# Mutating an antibody Fv against an S4 domain protein

The starting design was an antibody Fv modelled against an S4 domain protein from Veillonellaceae.

Target: MKDIVIKTEKIQLDQFLKWADIVESGGQAGFLIADKKVIVNGEICTVKRKQLVTGDVIIIKDNGKYRLVGAK

Starting design: VH: EVQLQQSGTVLARPGASVKMSCKASGYTFTSNAMHWVKQRPGQGLEWIGTIFLKMGAGSYNQKFKGKAKLTAVTSASTAYMEVSSLTNEDSAVYYCTRLEKIRGEYYRYWGQGTSVTVSS VL: DVLMTQTPLSLPVSLGDQASISCRSSQSLLDSDGDIGLEWYLQKPGQSPKLLIYKASNRASGVPDRFSGSGSGTDFTLKISRVEAEDLGVYYCFQDAEGGTFGGGTKLEIK

Structure prediction before any mutation:
């Protein structure tokens, strides 16, 4: 599991995918999300603008497992 | 120092298939996406599709579904594109390209291109 | 699919002129987080394309400030305030808001 530091208290799922370099763009993020490649806290998420907070666990199928952490 | 090194020139016959490669070297990319782009002689750029390298999933331009197949071998840092049922319309230079974001700065890297010539 | 219409196809200029290249998309390129999925590229003969502008208006590293991008929604413009010889070539817009689409290209050439 890889910790990803976010600078804000919240981040949208599509923004997270860009921030973590999983995708280049919102269009690529939308493709992966619609293709059901993204699991948030144990559930498949198809909501592109899903709000994520520190402590959330994101699984990208066949890619990796990520945990959002705050800046110290 | 990042390079995307693409496989060499291909001369092919109509109806054959060609598989070309794009290998990252001199740097370990952290990005997951790679675009493939076609350019016929004297013509514009055309997006073929995007592969998500770690996942092997691809998003394709409708025009190229069934024509192009994108794959990757992440352990070798190499992506592949296979173009099938070749015709003269497939004669082109094919590019791979990746984006790397370093400290908020955007660096778009392109391979040198693979030239494919289809002739009878 | 998102269509990209780029004009003009050919833009003859004298060195030192201002140049303006237009790109129009068939649907909005604005992403839900405020990013705009529009890029500009320059391709010189025999070379791979080079990124000039990303997110409609941000210059890529090393791109001179005589290049500027603007626009919103569906209408985008690349401007070159004073054309230099190194600026000649073919310019492409590219959308990545949904899959990907290049514009048809604009050849910037000497009158």
């Amino acid at each position: 599991m890889k910790d990803i530091v976010i600078k804000t208290e919240k981040i949208q799922l599509d923004q997270f995918l860009k921030w973590a370099d999983i995708v280049e763009s919102g269009g690529q993020a939308g493709f992966l999300i619609a293709d059901k490649k993204v699991i948030v806290n144990g559930e498949i998420c198809t909501v592109k603008r899903k709000q994520l907070v520190t402590g959330d666990v994101i699984i990208i199928k066949d890619n990796g497992k990520y945990r959002l952490v705050g800046a110290k | 120092e990042v390079q995307l090194q693409q496989s060499g020139t291909v001369l092919a016959r109509p109806g054959a298939s060609v598989k070309m490669s794009c290998k990252a070297s001199g740097y370990t990319f952290t990005s997951n996406a790679m675009h493939w782009v076609k350019q016929r002689p004297g013509q514009g750029l055309e997006w073929i599709g995007t592969i998500f390298l770690k996942m092997g999933a691809g998003s394709y331009n409708q025009k190229f579904k069934g024509k192009a197949k994108l794959t990757a071998v992440t352990s070798a840092s190499t992506a592949y594109m296979e173009v099938s049922s070749l015709t003269n319309e497939d004669s082109a230079v094919y590019y791979c390209t990746r984006l790397e974001k370093i400290r908020g700065e955007y660096y778009r890297y392109w391979g040198q291109g693979t030239s494919v010539t289809v002739s009878s | 699919d998102v269509l990209m219409t780029q004009t003009p196809l050919s833009l003859p200029v004298s060195l030192g002129d201002q140049a303006s290249i237009s790109c129009r998309s068939s649907q909005s390129l604005l992403d839900s987080d405020g990013d705009i999925g529009l890029e500009w590229y320059l391709q010189k003969p025999g070379q791979s394309p080079k990124l000039l502008i990303y997110k409609a208006s941000n210059r890529a590293s090393g791109v001179p400030d005589r290049f500027s991008g603007s626009g919103s929604g569906t209408d985008f413009t690349l401007k070159i305030s004073r054309v230099e010889a190194e600026d000649l070539g073919v310019y492409y817009c590219f959308q990545d808001a949904e899959g990907g689409t290049f514009g048809g290209g604009t050849k910037l050439e000497i009158k």

Binder residues carry the prefix H: (heavy chain) or L: (light chain), and target residues have none. Numbering runs sequentially along each chain.

In CDR-H2, H:Phe52, H:Met55 and H:Ser59 covered a largely hydrophobic patch around Phe31, Leu32 and Ile60. In CDR-L1, L:Asp31, L:Asp33 and L:Asp35 formed salt bridges with Lys18. Elsewhere, H:Arg108 paired with Glu24, H:Asn32 hydrogen-bonded to the Ile22 backbone, and the L:Asp96 backbone bonded to Ser25. All structures and outcomes here were computed, and none was measured experimentally.

1. L:Asp35 to Glu was predicted to be neutral. The longer side chain kept the salt bridge with Lys18, suggesting that either acid could serve here. The parent sequence, meaning the best design so far, stayed unchanged.

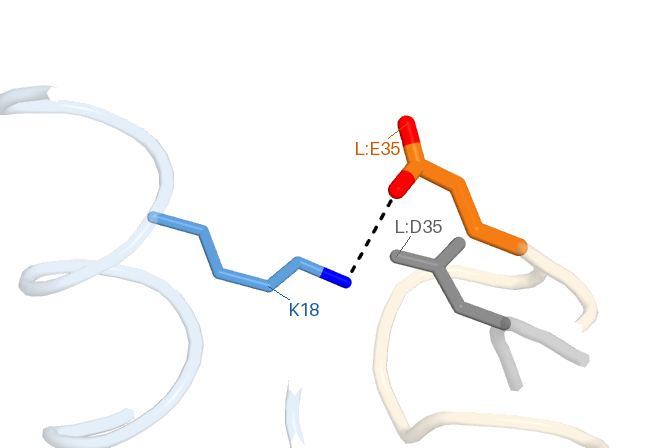
L:Asp35 to Glu beside Lys18, with the old side chain gray, the new one orange and target residues blue. Only one of the repeated predictions is pictured each time, with dashes for its possible hydrogen bonds; only those that persist from model to model count as bonds in the text.

2. H:Ala33 to Gly, H:Leu99 to Phe and L:Asp96 to Glu together ranked lower. Glycine gave up alanine's slight contact with Glu24 and Gln28, and L:Glu96 lost the backbone bond to Ser25. Phenylalanine lay against Glu24 as leucine had, offering no obvious compensation.

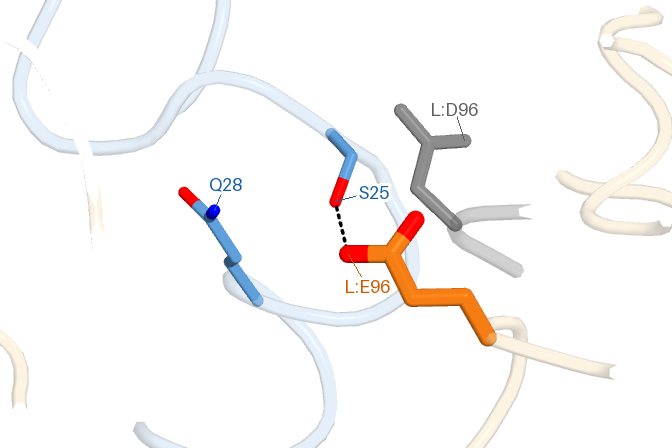
L:Asp96 to Glu with Ser25 and Gln28.

3. The variant combining H:Ser31 to Lys, H:Phe52 to Ile and L:Ala97 to Val was inferior by the score. Lysine gained a salt bridge with Asp21, and valine a backbone bond to Gly27. However, isoleucine only grazed the target where the aromatic ring had covered Gln28, Phe31 and Leu32, and H:Asn32 lost its bond to Ile22. These losses may have outweighed the gains.

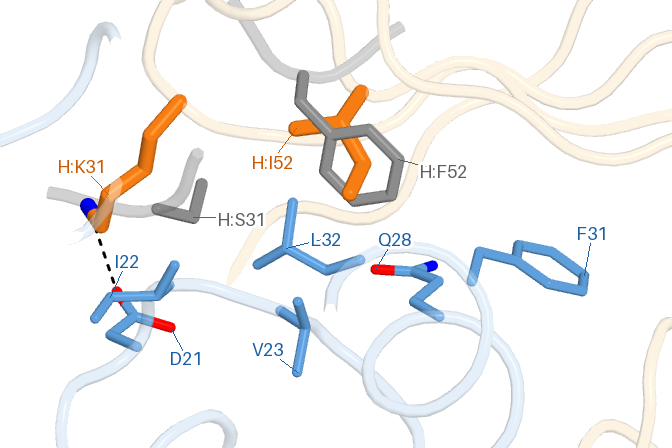
H:Phe52 to Ile and H:Ser31 to Lys with Asp21, Gln28, Phe31 and Leu32.

4. L:Asp35 to Trp with L:Asp96 to Leu was predicted to be strongly deleterious. The Fv could not be placed reliably, so its new contacts were unknown. Replacing polar groups with hydrophobic bulk, including a charged partner of Lys18, was a plausible cause.

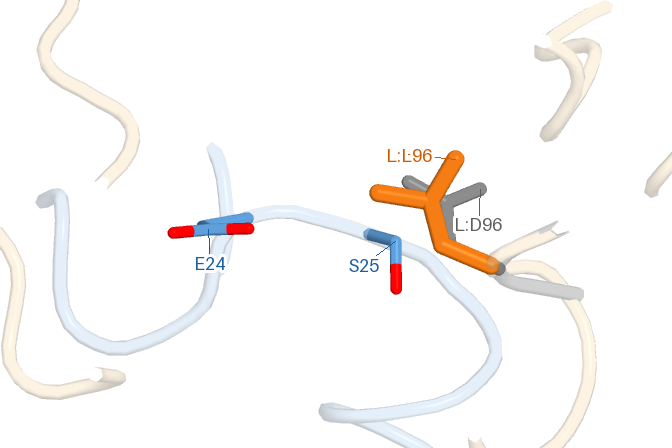
L:Asp96 to Leu, superimposed on the parent's pose, with Glu24 and Ser25.

5. L:Ser32 to Arg plus L:Asp33 to Arg ranked far lower. Serine had bonded to Asp14 and aspartate to Lys18, but the variant's binding mode was uncertain. The added positive charges may have been repelled by Lys18 and Arg49.

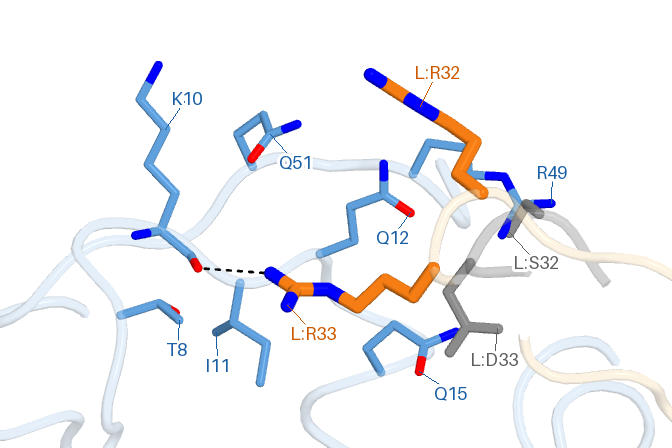
L:Ser32 to Arg and L:Asp33 to Arg with Gln12, Gln15 and Arg49.

6. On its own, L:Asp96 to Arg was predicted to be deleterious. This CDR-L3 arginine kept the Ser25 bond and added a salt bridge and hydrogen bond to Glu24, while H:Asn32 lost its bond to Ile22. Accommodating a long side chain here may have disturbed the fit elsewhere.

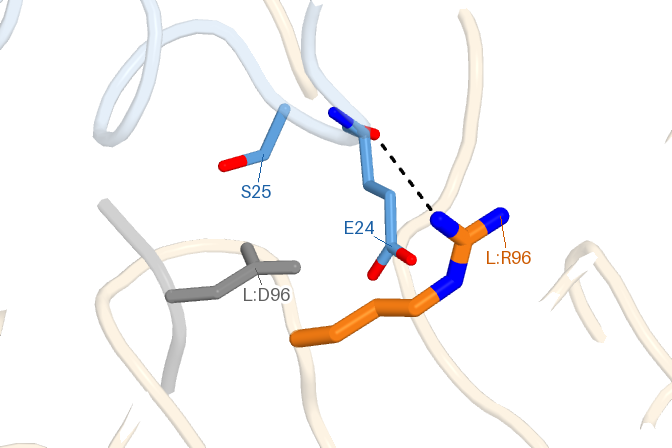
L:Asp96 to Arg with Glu24 and Ser25.

7. Pairing H:Arg108 to Asn with L:Asp96 to His lowered the ranking. The short, uncharged asparagine lost the CDR-H3 salt bridge with Glu24, and histidine merely brushed Ser25 and Gly27, without the backbone bond. Either mutation could have been responsible.

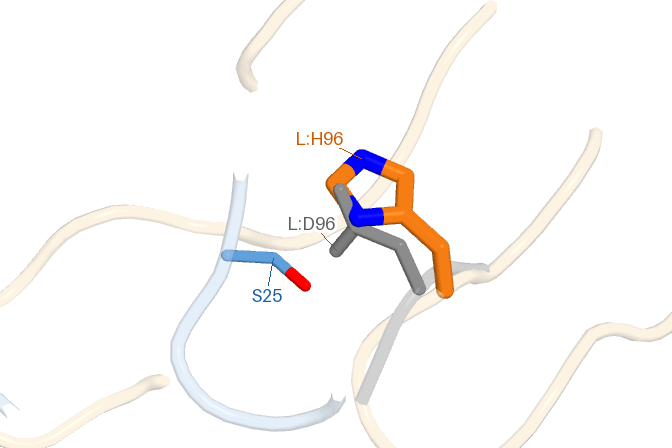
L:Asp96 to His beside Ser25.

8. L:Asp31 to His with L:Asp96 to His was inferior by the score. L:His31 rested against Gln15, Lys18 and Gly26, removing a like charge near Asp14 but also a salt bridge with Lys18. L:His96 retained the Ser25 bond, while L:Ser32 switched its hydrogen bond from Asp14 to Gln15. The extra packing apparently did not make up for the two aspartates.

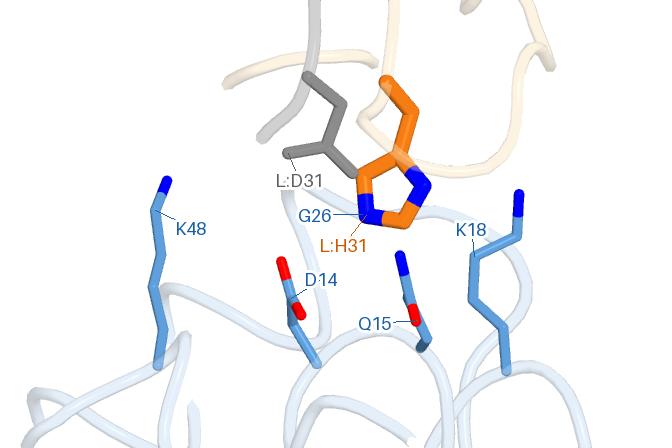
L:Asp31 to His with Asp14, Gln15, Lys18 and Gly26.

9. H:Ser31 to Arg and H:Arg108 to Gly left the ranking about level. Glycine lost the salt bridge with Glu24, but the new arginine supplied one from CDR-H1, so the mutations may have offset each other. The H:Asn32 bond to Ile22 also disappeared, without an evident net cost. The starting design remained the parent sequence.

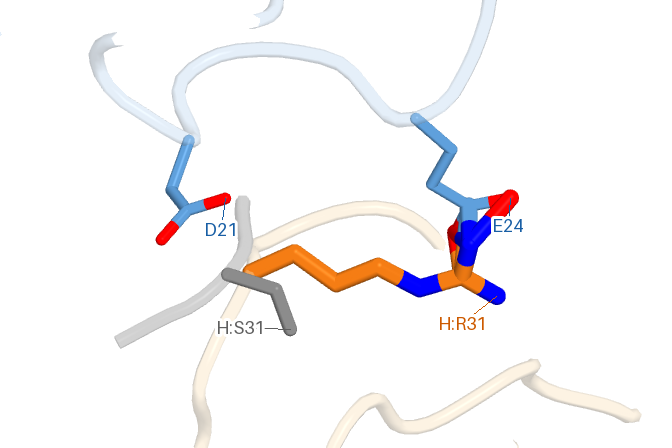
H:Ser31 to Arg with Asp21 and Glu24.

10. H:Met55 to Glu was predicted to be strongly beneficial. Glutamate preserved the packing against Leu32 and Ile60 and added a hydrogen bond to Asn63, while H:Lys101 gained a salt bridge with Asp21. This edge of the hydrophobic patch seemed to suit a side chain with a nonpolar stem and a polar tip. The variant became the parent sequence.

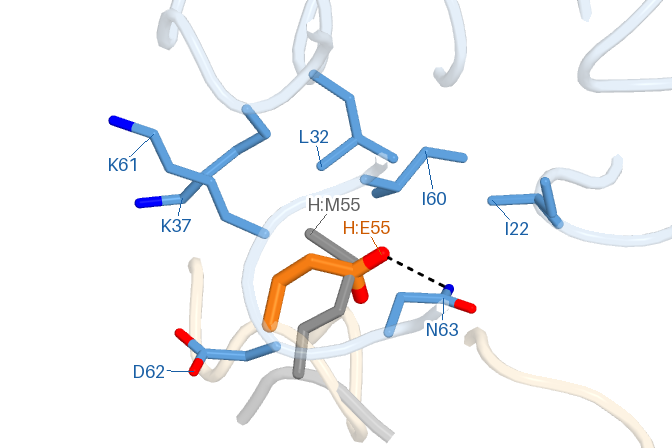
H:Met55 to Glu with Leu32, Ile60 and Asn63.

11. H:Lys54 to Arg, H:Gly58 to Ala and L:Asp96 to Asn ranked below the new parent. The heavy-chain replacements kept similar contacts with Asn63 and Phe31, and asparagine removed a like charge near Glu24 while retaining the Ser25 bond. Apart from H:Glu55 losing its packing against Leu32, the contacts offered little explanation.

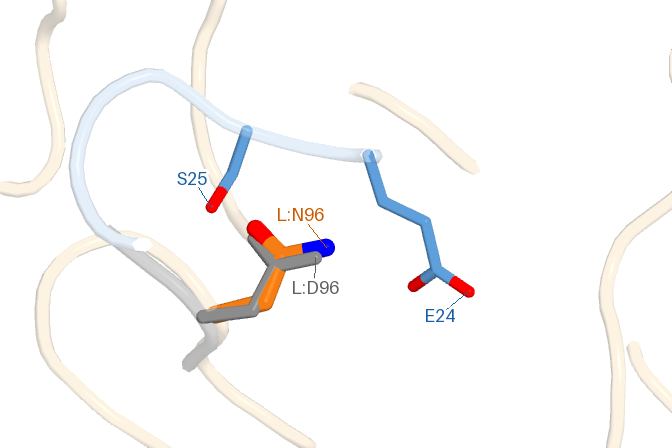
L:Asp96 to Asn with Glu24 and Ser25.

12. Together, H:Phe52 to Val, H:Ser59 to Tyr and H:Arg108 to His were far inferior by the score. Valine no longer reached Phe31, histidine lost the Glu24 salt bridge, and neighboring contacts with Ile22 and Glu24 went too. Tyrosine lay against Gln28 and Phe31, but an aromatic ring at this other position apparently could not repair the damage.

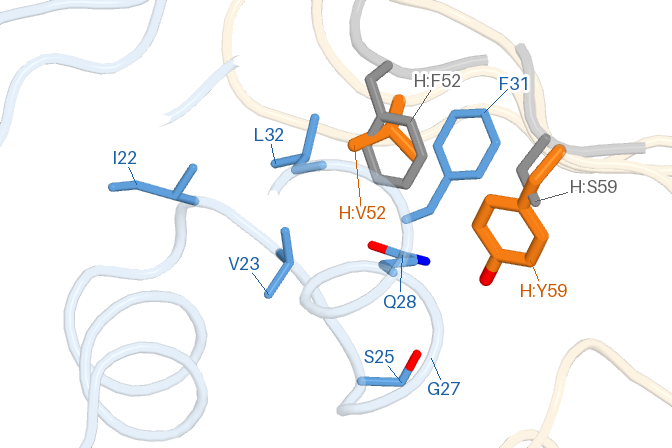
H:Phe52 to Val and H:Ser59 to Tyr with Gln28, Phe31 and Leu32.

13. The combination of H:Arg108 to Lys, L:Ser32 to Arg and L:Glu98 to Thr ranked far lower. Lysine conserved the charge but not the pairing with Glu24. L:Arg32 gained bonds to Gln12 and Asp14 but sat close to Arg49, a likely source of repulsion. Neither L:Glu98 nor its replacement touched the target consistently.

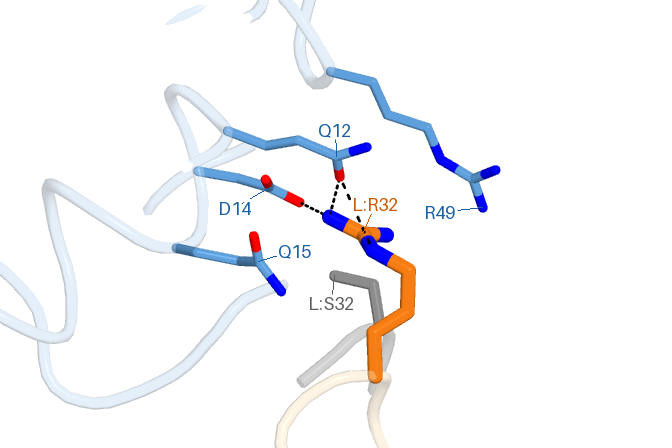
L:Ser32 to Arg with Gln12, Asp14 and Arg49.

14. L:Gly37 to Met with L:Ala97 to Lys was superior by the score. Methionine reached Lys18 and Ser25, where glycine had made no lasting contact, and L:Lys97 formed a backbone-to-backbone hydrogen bond with Gly27. Filling unused space and securing CDR-L3 may both have helped, even though the salt bridge between H:Arg108 and Glu24 was lost. Both mutations were carried forward.

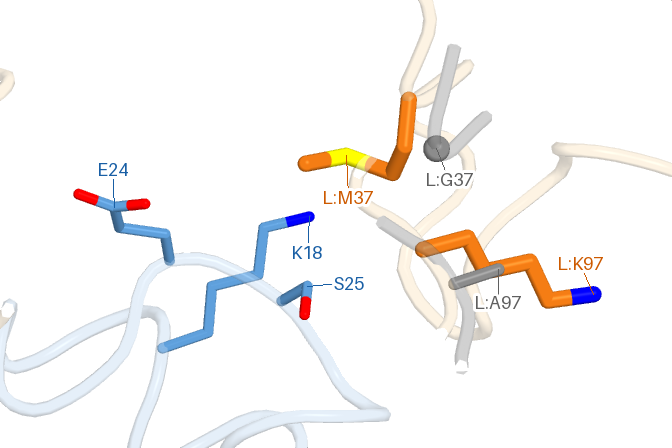
L:Ala97 to Lys and L:Gly37 to Met with Lys18, Glu24 and Ser25.

15. H:Ala33 to Ile, H:Ala57 to Leu and H:Ser59 to Pro were jointly predicted to be beneficial. Isoleucine extended the packing from Glu24 to Val23 and Gln28, leucine reached Lys37 as well as Phe31, and proline stayed against Phe31. Broader nonpolar contact probably outweighed a lost hydrogen bond from H:His35 to Glu24. All three entered the parent sequence.

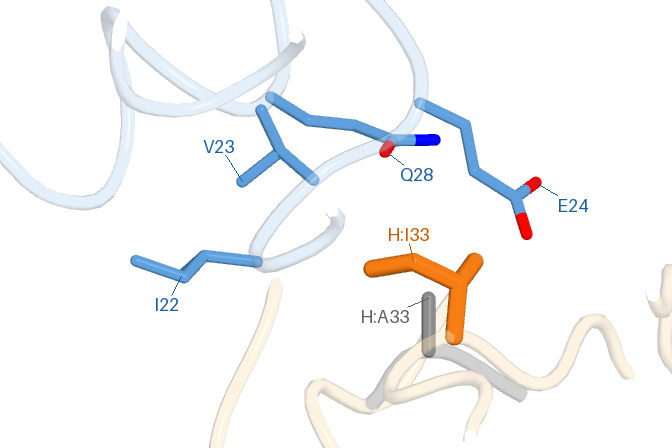
H:Ala33 to Ile with Val23, Glu24 and Gln28.

16. The reversions H:Glu55 to Met and H:Pro59 to Ser ranked far lower. Methionine spread onto Lys37 and Asp62 but lacked the hydrogen bond to Asn63, while serine still touched Phe31. Given variant 10, losing glutamate was probably the main cause, although proline's share was not isolated.

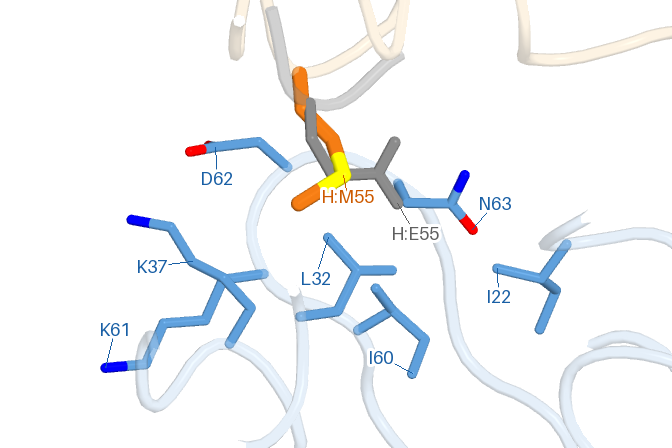
H:Glu55 to Met with Leu32, Lys37, Asp62 and Asn63.

The best design was variant 15, which ranked far above the start and had a confidently predicted interface. It carried H:Ile33, H:Glu55, H:Leu57, H:Pro59, L:Met37 and L:Lys97.

Final design: VH: EVQLQQSGTVLARPGASVKMSCKASGYTFTSNIMHWVKQRPGQGLEWIGTIFLKEGLGPYNQKFKGKAKLTAVTSASTAYMEVSSLTNEDSAVYYCTRLEKIRGEYYRYWGQGTSVTVSS VL: DVLMTQTPLSLPVSLGDQASISCRSSQSLLDSDGDIMLEWYLQKPGQSPKLLIYKASNRASGVPDRFSGSGSGTDFTLKISRVEAEDLGVYYCFQDKEGGTFGGGTKLEIK

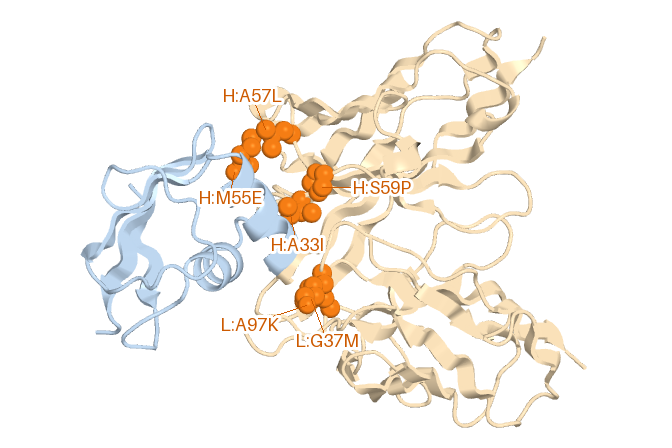
The final complex, with the target pale blue, the binder pale orange and side chains that differ from the start as orange spheres.

Against this target, the predictions favored an aromatic H:Phe52 over Gln28, Phe31 and Leu32, flanked by nonpolar H:Ile33, H:Leu57 and H:Pro59, which were introduced as a group. The clearest single gain came from H:Glu55, which combined packing with a hydrogen bond to Asn63. On the light chain, they favored acids at L:31, L:33 and L:35 around Lys18, a small polar L:Ser32 near Asp14, and the pair L:Met37 and L:Lys97 by Ser25 and Gly27.

The predictions argued against smaller aliphatic residues at H:52, arginine at L:32 and replacement of L:Asp96, although only the last was tested alone. An added salt bridge was no guarantee of a higher rank, especially when existing contacts were lost along the way.